# A minibinder against the RCK domain of KtrA

The starting design is a 67-residue helical minibinder set against the N-terminal RCK domain of Ktr system potassium uptake protein A (KtrA) from Vibrio alginolyticus.

Target sequence: DKQFAVIGLGRFGLAVCKELQDSGSQVLAVDINEDRVKEAAGFVSQAIVANCTHEETVAELKLDDYDMVMIAIGADVNASILATLIAKEAGVKSVWVKANDRFQARVLQKIGADHII

Starting design: SLSKEEEKEIERKVKELKKLDDEDQLKMIVKTLVEFRLTNVSKFFYRLLKRLIKAAYDSGKGSFLNE

The binder's second helix runs from the target's Arg11, past its Phe12 and Glu19, to strands bearing its Phe4, Met68 and Trp96. The third helix meets target Ile117, and the tail returns to target Arg11. All structures and binding outcomes here are computed predictions, not measurements.

Each candidate is compared with the parent sequence, the best design so far. Residues are the binder's unless marked as the target's.

## The central helix and the tail

Leu33 rests against target Phe12, Met70, Trp96 and Ile117, while Glu67 hydrogen-bonds to the backbone of target Arg11 and Gly74. What follows from changing Leu33 to Val and Glu67 to Asp?

Predicted affinity decreases slightly. Val33 keeps only target Phe12 and Trp96, and Asp67 loses the bond to target Gly74. Either shortening could be responsible.

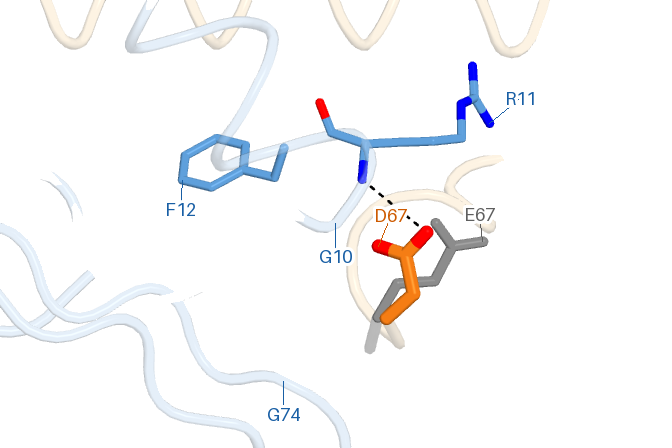
Glu67 to Asp near target Gly10, Arg11 and Gly74, with the old side chain gray, the new one orange and target residues blue. Here and below, any dashes link polar atoms that lie close in one sampled model; the text goes by what most predictions agree on, which may be fewer bonds.

What does Glu67 to Asp do alone?

It is predicted to be tolerated, and the parent sequence stays. Asp67 again lets go of target Gly74 but holds target Arg11 and touches Gly10 beside it. This points to Val33 as the earlier cost.

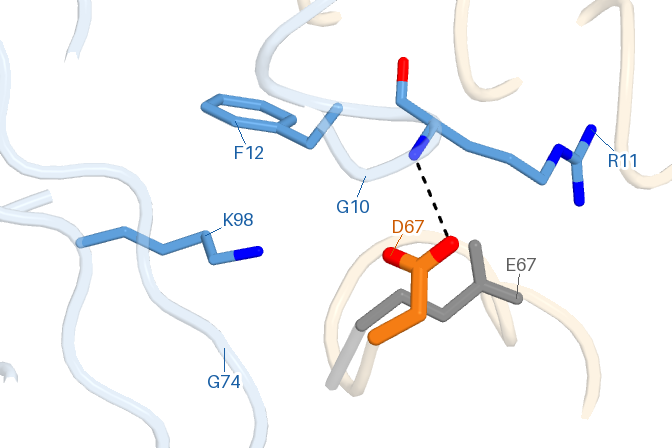
Glu67 to Asp beside target Gly10, Arg11, Gly74 and Lys98.

How does Leu33 to Ala fare in the hydrophobic patch between target Phe12 and Trp96?

The candidate is predicted to bind more weakly. Ala33 makes no lasting contact, so both smaller residues suggest that this patch needs leucine's reach.

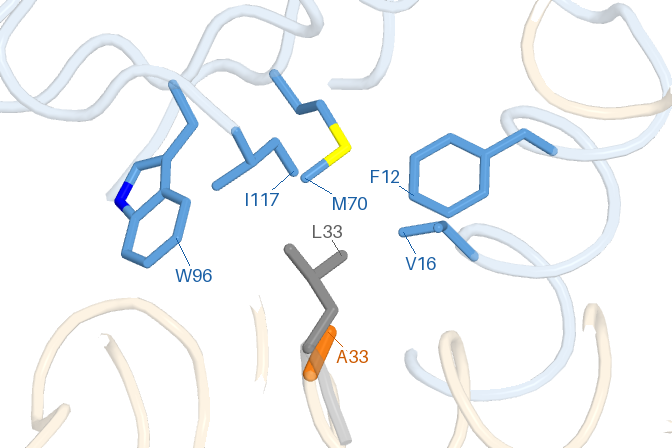
Leu33 to Ala among target Phe12, Met70, Trp96 and Ile117.

Ile29 only grazes target Phe12. What comes of Ile29 to Met?

Predicted affinity is lower. Met29 gains no firmer contact, while Leu65 leaves target Phe12 and Lys50 loses its hydrogen bond to target Ile116. The cost may be indirect.

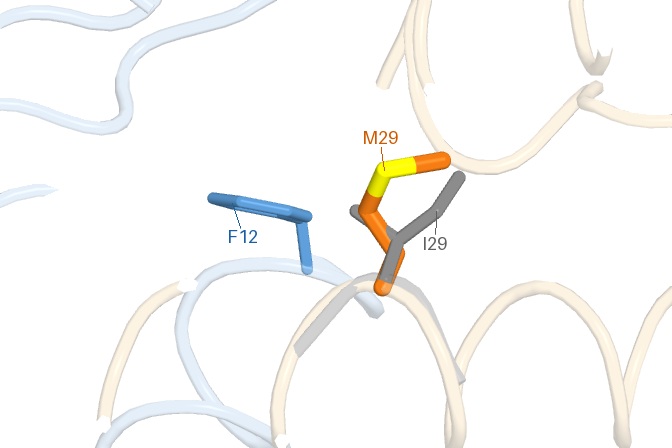
Ile29 to Met beside target Phe12.

## The two ends of the second helix

Leu38 lightly brushes target Phe4 and Ser23. Does Leu38 to His matter?

Predicted affinity increases, and His38 enters the parent sequence. It merely skims target Lys2, which does not explain the gain. A shift elsewhere may contribute, as Val41 reaches target Trp96 and Tyr46 meets target His115 and Ile116.

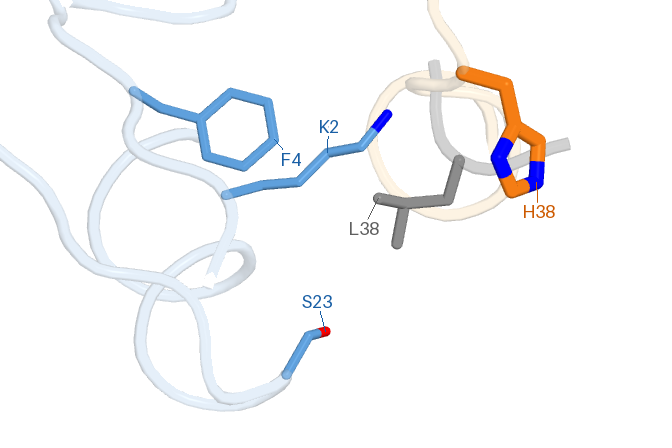
Leu38 to His near target Lys2, Phe4 and Ser23.

Glu23 forms a salt bridge with target Arg11. What is the effect of Glu23 to Asp?

Predicted affinity is about the same, so Glu23 stays. The shorter acid still makes the bridge.

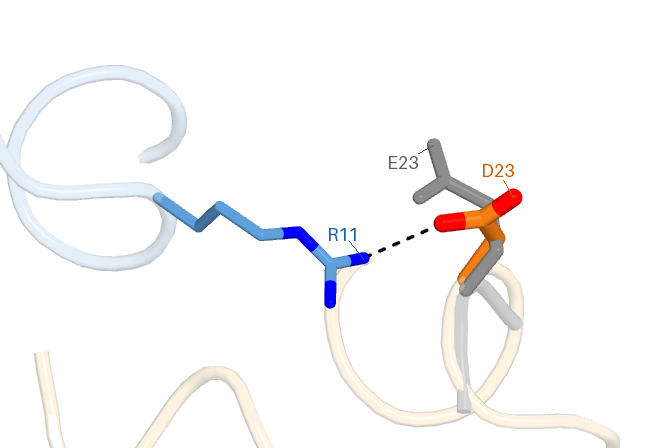
Glu23 to Asp beside target Arg11.

Leu26 nestles against target Arg11, Phe12 and Ala15. What happens with Leu26 to Ala?

This candidate is predicted to bind far more weakly. Ala26 holds none of those partners, and the salt bridge from Asp22 to target Arg11 also disappears. Leucine's bulk probably anchors this end of the helix.

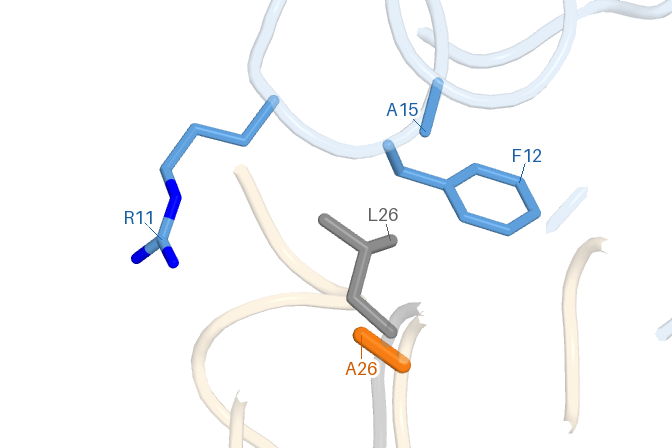
Leu26 to Ala facing target Arg11, Phe12 and Ala15.

## Across the target's helix and strands

Tyr46 lies against target His115 and Ile116, and Glu67 against target Arg11. How do Tyr46 to Glu and Glu67 to Asp fare together?

They are predicted to be tolerated, but are not kept. Both new residues make only glancing contacts, suggesting that the old packing and hydrogen bonds are dispensable.

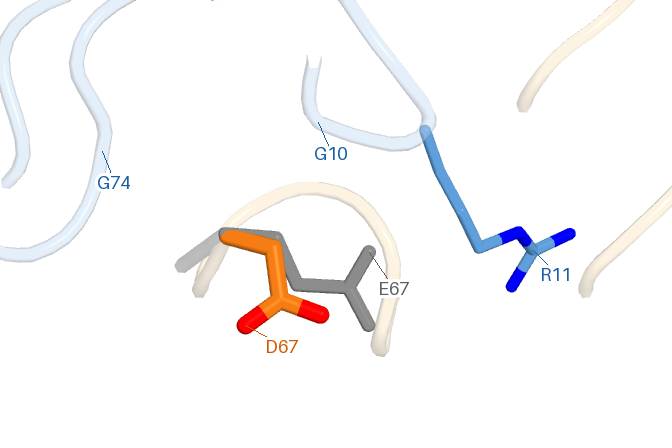
Glu67 to Asp near target Gly10, Arg11 and Gly74.

Val34 contacts target Glu19 and Leu20, while Lys50 now scarcely reaches target Ile116. What about Val34 to Asn with Lys50 to Tyr?

Predicted affinity is slightly lower. Asn34 hydrogen-bonds to target Glu19 and Ser23 but leaves target Leu20, and Tyr50 finds no stable partner. The new bonds may not repay the cost of stripping water from an amide, though neither change is isolated.

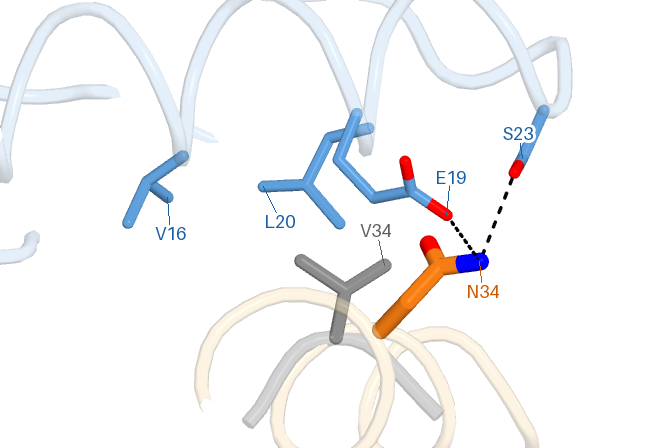
Val34 to Asn among target Glu19, Leu20 and Ser23.

Arg37 leans on target Phe4, and Glu67 still bonds to target Arg11. What results from Arg37 to Met with Glu67 to Asp?

The pair is predicted to bind more tightly, and both changes are carried forward. Met37 fits against target Phe4, Met68 and Trp96, while Asp67 touches target Arg11 without the hydrogen bond. Since Asp67 alone made little difference earlier, the likely gain is an uncharged side chain on a hydrophobic surface.

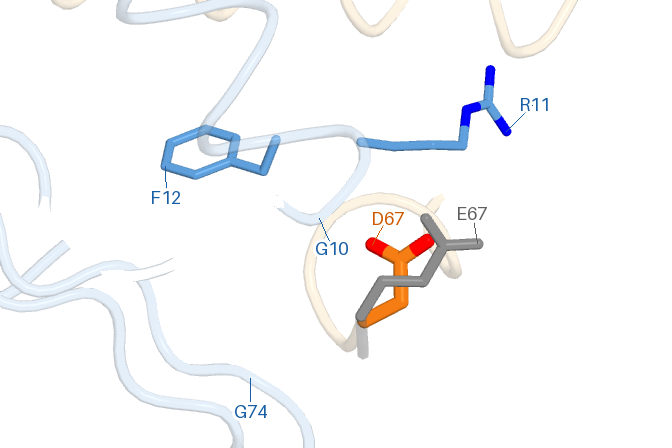
Glu67 to Asp alongside target Gly10, Arg11, Phe12 and Gly74.

Val34 sits on target Glu19 and Leu20, whereas Asn40, in a loop, has no regular partner. What do Val34 to Ala and Asn40 to Gly do?

Predicted affinity hardly moves, and neither is adopted. Ala34 keeps faint contact, Gly40 remains free, and Met37 extends to target Leu20, perhaps compensating.

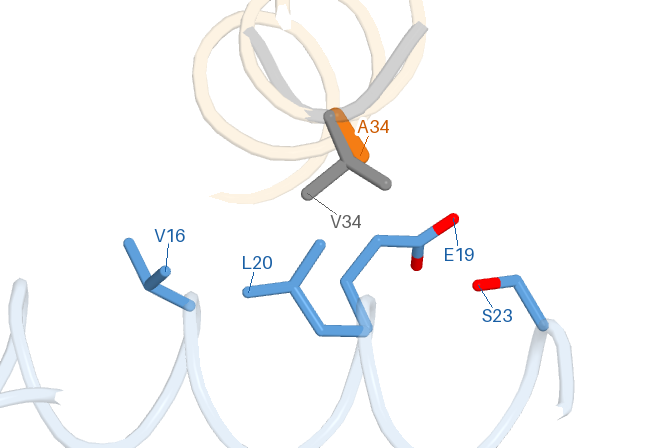
Val34 to Ala near target Val16, Glu19 and Leu20.

Asp22 pairs with target Arg11, and Lys31 lies against target Glu19. How do Asp22 to Glu and Lys31 to Arg compare?

They are predicted to be tolerated, leaving the parent sequence unchanged. Each forms a salt bridge with the same partner, so exact length seems unimportant here.

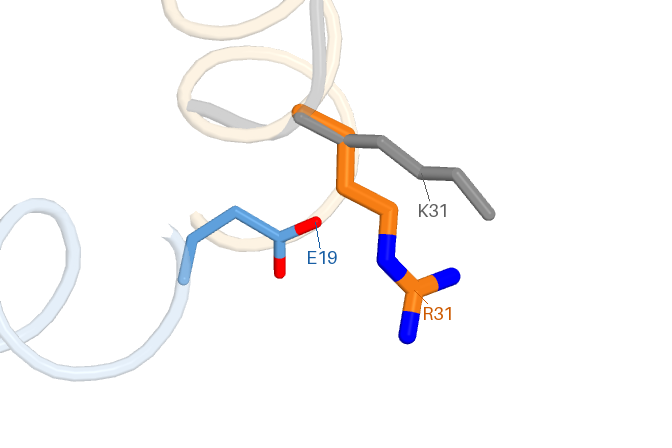
Lys31 to Arg beside target Glu19.

With Asp22 bridging to target Arg11 and Met37 covering target Phe4, Met68 and Trp96, what follows from Asp22 to Gln and Met37 to Ile?

Predicted affinity is similar, and the parent sequence stands. Gln22 hydrogen-bonds to target Arg11, and Ile37 covers the same patch as methionine. Each apparently does enough of the old job.

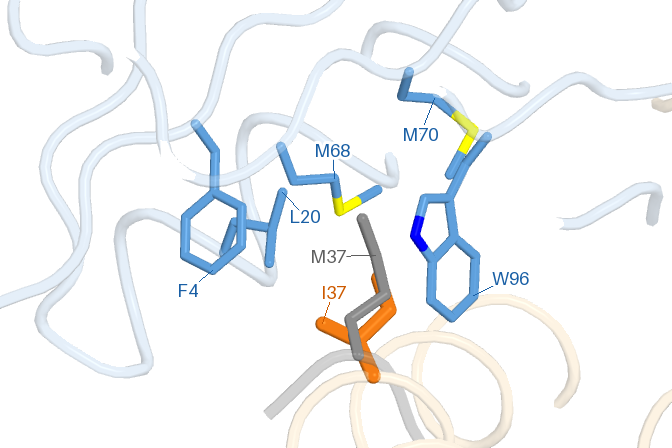
Met37 to Ile against target Phe4, Met68 and Trp96.

Met37 occupies that patch, while Ile53 just brushes target Ile117. What of Met37 to Phe with Ile53 to Val?

The combination is predicted to be damaging. Phe37 adds target Leu20 and Val53 keeps a light touch, but Leu33 loses target Phe12. The rigid ring may displace the helix, although a cost from Val53 cannot be excluded.

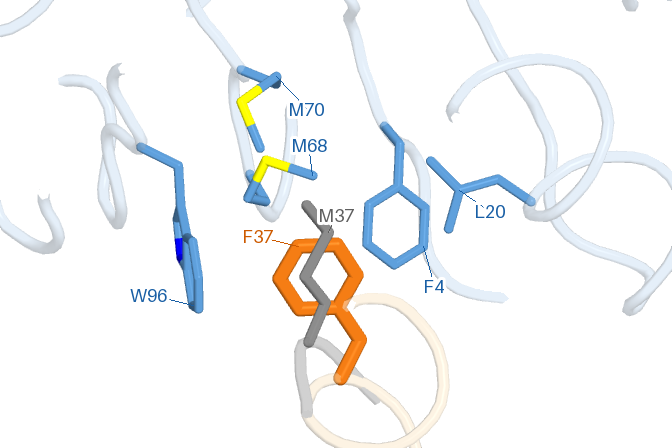
Met37 to Phe among target Phe4, Leu20, Met68 and Trp96.

## The rim and the loops

Phe36 rests on target Trp96. How does Phe36 to Leu fare?

Predicted affinity is slightly higher, and Leu36 joins the parent sequence. It keeps that contact, while Lys31 gains a salt bridge to target Glu19. An aromatic ring appears unnecessary here.

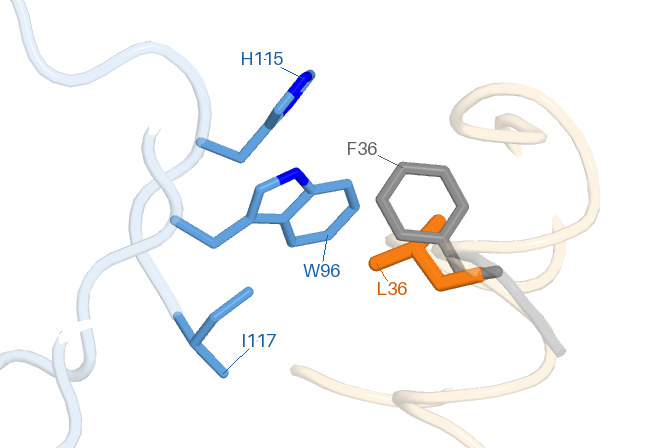
Phe36 to Leu near target Trp96, His115 and Ile117.

Lys31 pairs with target Glu19, and His38 now touches target Phe4 and hydrogen-bonds to target Ser23. What happens with Lys31 to Arg and His38 to Leu?

Predicted binding is about level, so neither is kept. Arg31 preserves the bridge, and Leu38 retains target Phe4 without the hydrogen bond. Histidine's earlier advantage may depend on its neighbours, which have since changed.

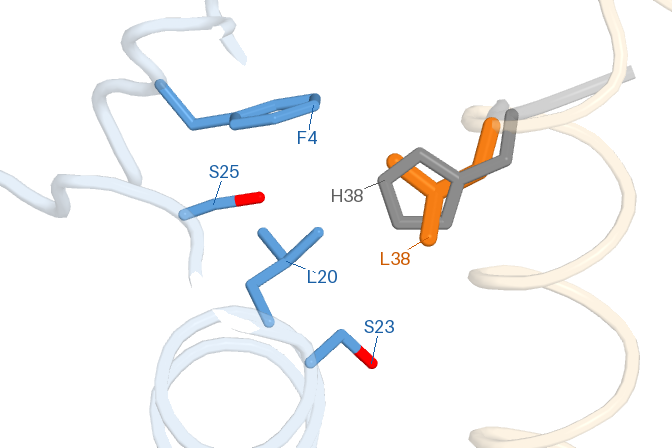
His38 to Leu beside target Phe4 and Ser23.

Glu23 still bridges to target Arg11. What does Glu23 to Tyr do?

It is predicted to be tolerated, though not retained. Tyr23 hardly reaches the arginine, suggesting that this bridge contributes little.

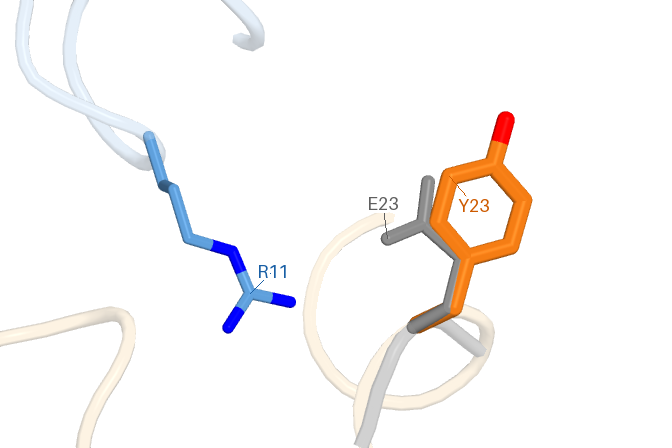
Glu23 to Tyr beside target Arg11.

Gln25 has no persistent contact, and His38 meets target Phe4 and Ser23. What comes of Gln25 to Arg with His38 to Leu?

Predicted affinity is essentially unchanged, and the parent sequence stays. Arg25 finds no partner, and Leu38 keeps target Phe4. Asp22 and Glu23 lose their bridges to target Arg11, possibly offset by new contacts from Asn66 to target Lys98 and Asn100.

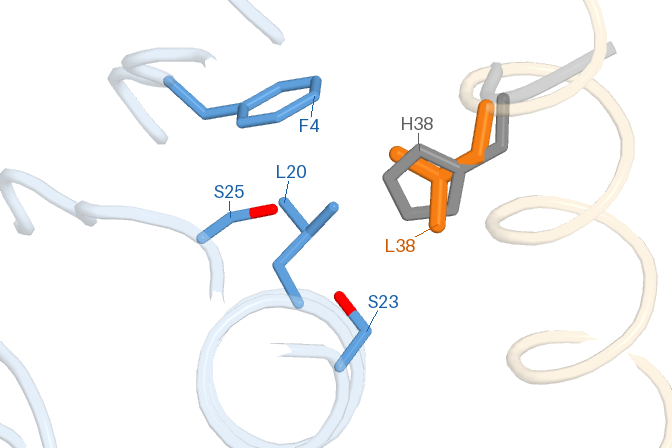
His38 to Leu near target Phe4, Leu20, Ser23 and Ser25.

Val41 touches target Trp96 and His115, and Asn66 shares a backbone hydrogen bond with target Ala75. How do Val41 to Gly and Asn66 to Leu fare?

They are predicted to be advantageous, and both are kept. Gly41 largely withdraws from the target, while Leu66 preserves the backbone bond and settles against target Asn100. The added packing, a more flexible loop, or both could account for the gain.

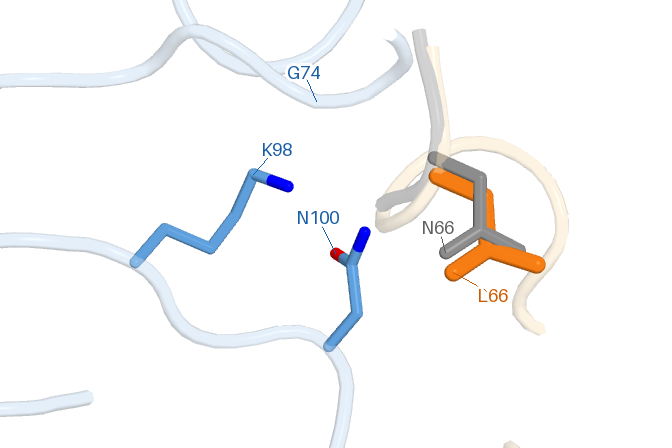
Asn66 to Leu near target Gly74, Lys98 and Asn100.

## The whole interface

The best design carries Leu36, Met37, His38, Gly41, Leu66 and Asp67, and is predicted to bind far more tightly than the starting design, with a confidently modelled interface.

Final sequence: SLSKEEEKEIERKVKELKKLDDEDQLKMIVKTLVELMHTNGSKFFYRLLKRLIKAAYDSGKGSFLLD

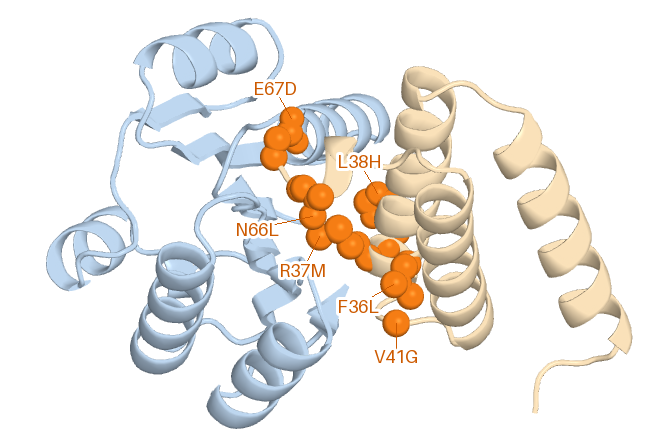
The final complex, with the target pale blue, the binder pale orange and side chains that differ from the start as orange spheres.

The predictions favor a hydrophobic stripe along the second helix: leucine at 26 against target Arg11, Phe12 and Ala15, leucine at 33 between target Phe12 and Trp96, and methionine or isoleucine at 37 against target Phe4, Met68 and Trp96. Leucine is slightly preferred to phenylalanine at 36, His38 helps in at least one setting, and Gly41 and Leu66 are favored as a pair. The charged positions facing target Arg11 and Glu19 are more forgiving, and no change tried there raises predicted affinity.

The predictions argue most strongly against shrinking Leu26, and also against shrinking Leu33 or placing methionine at 29. Phe37 with Val53 is disfavored, as is, mildly, Asn34 with Tyr50. This target appears to reward well-fitted nonpolar side chains more than extra hydrogen bonds or salt bridges.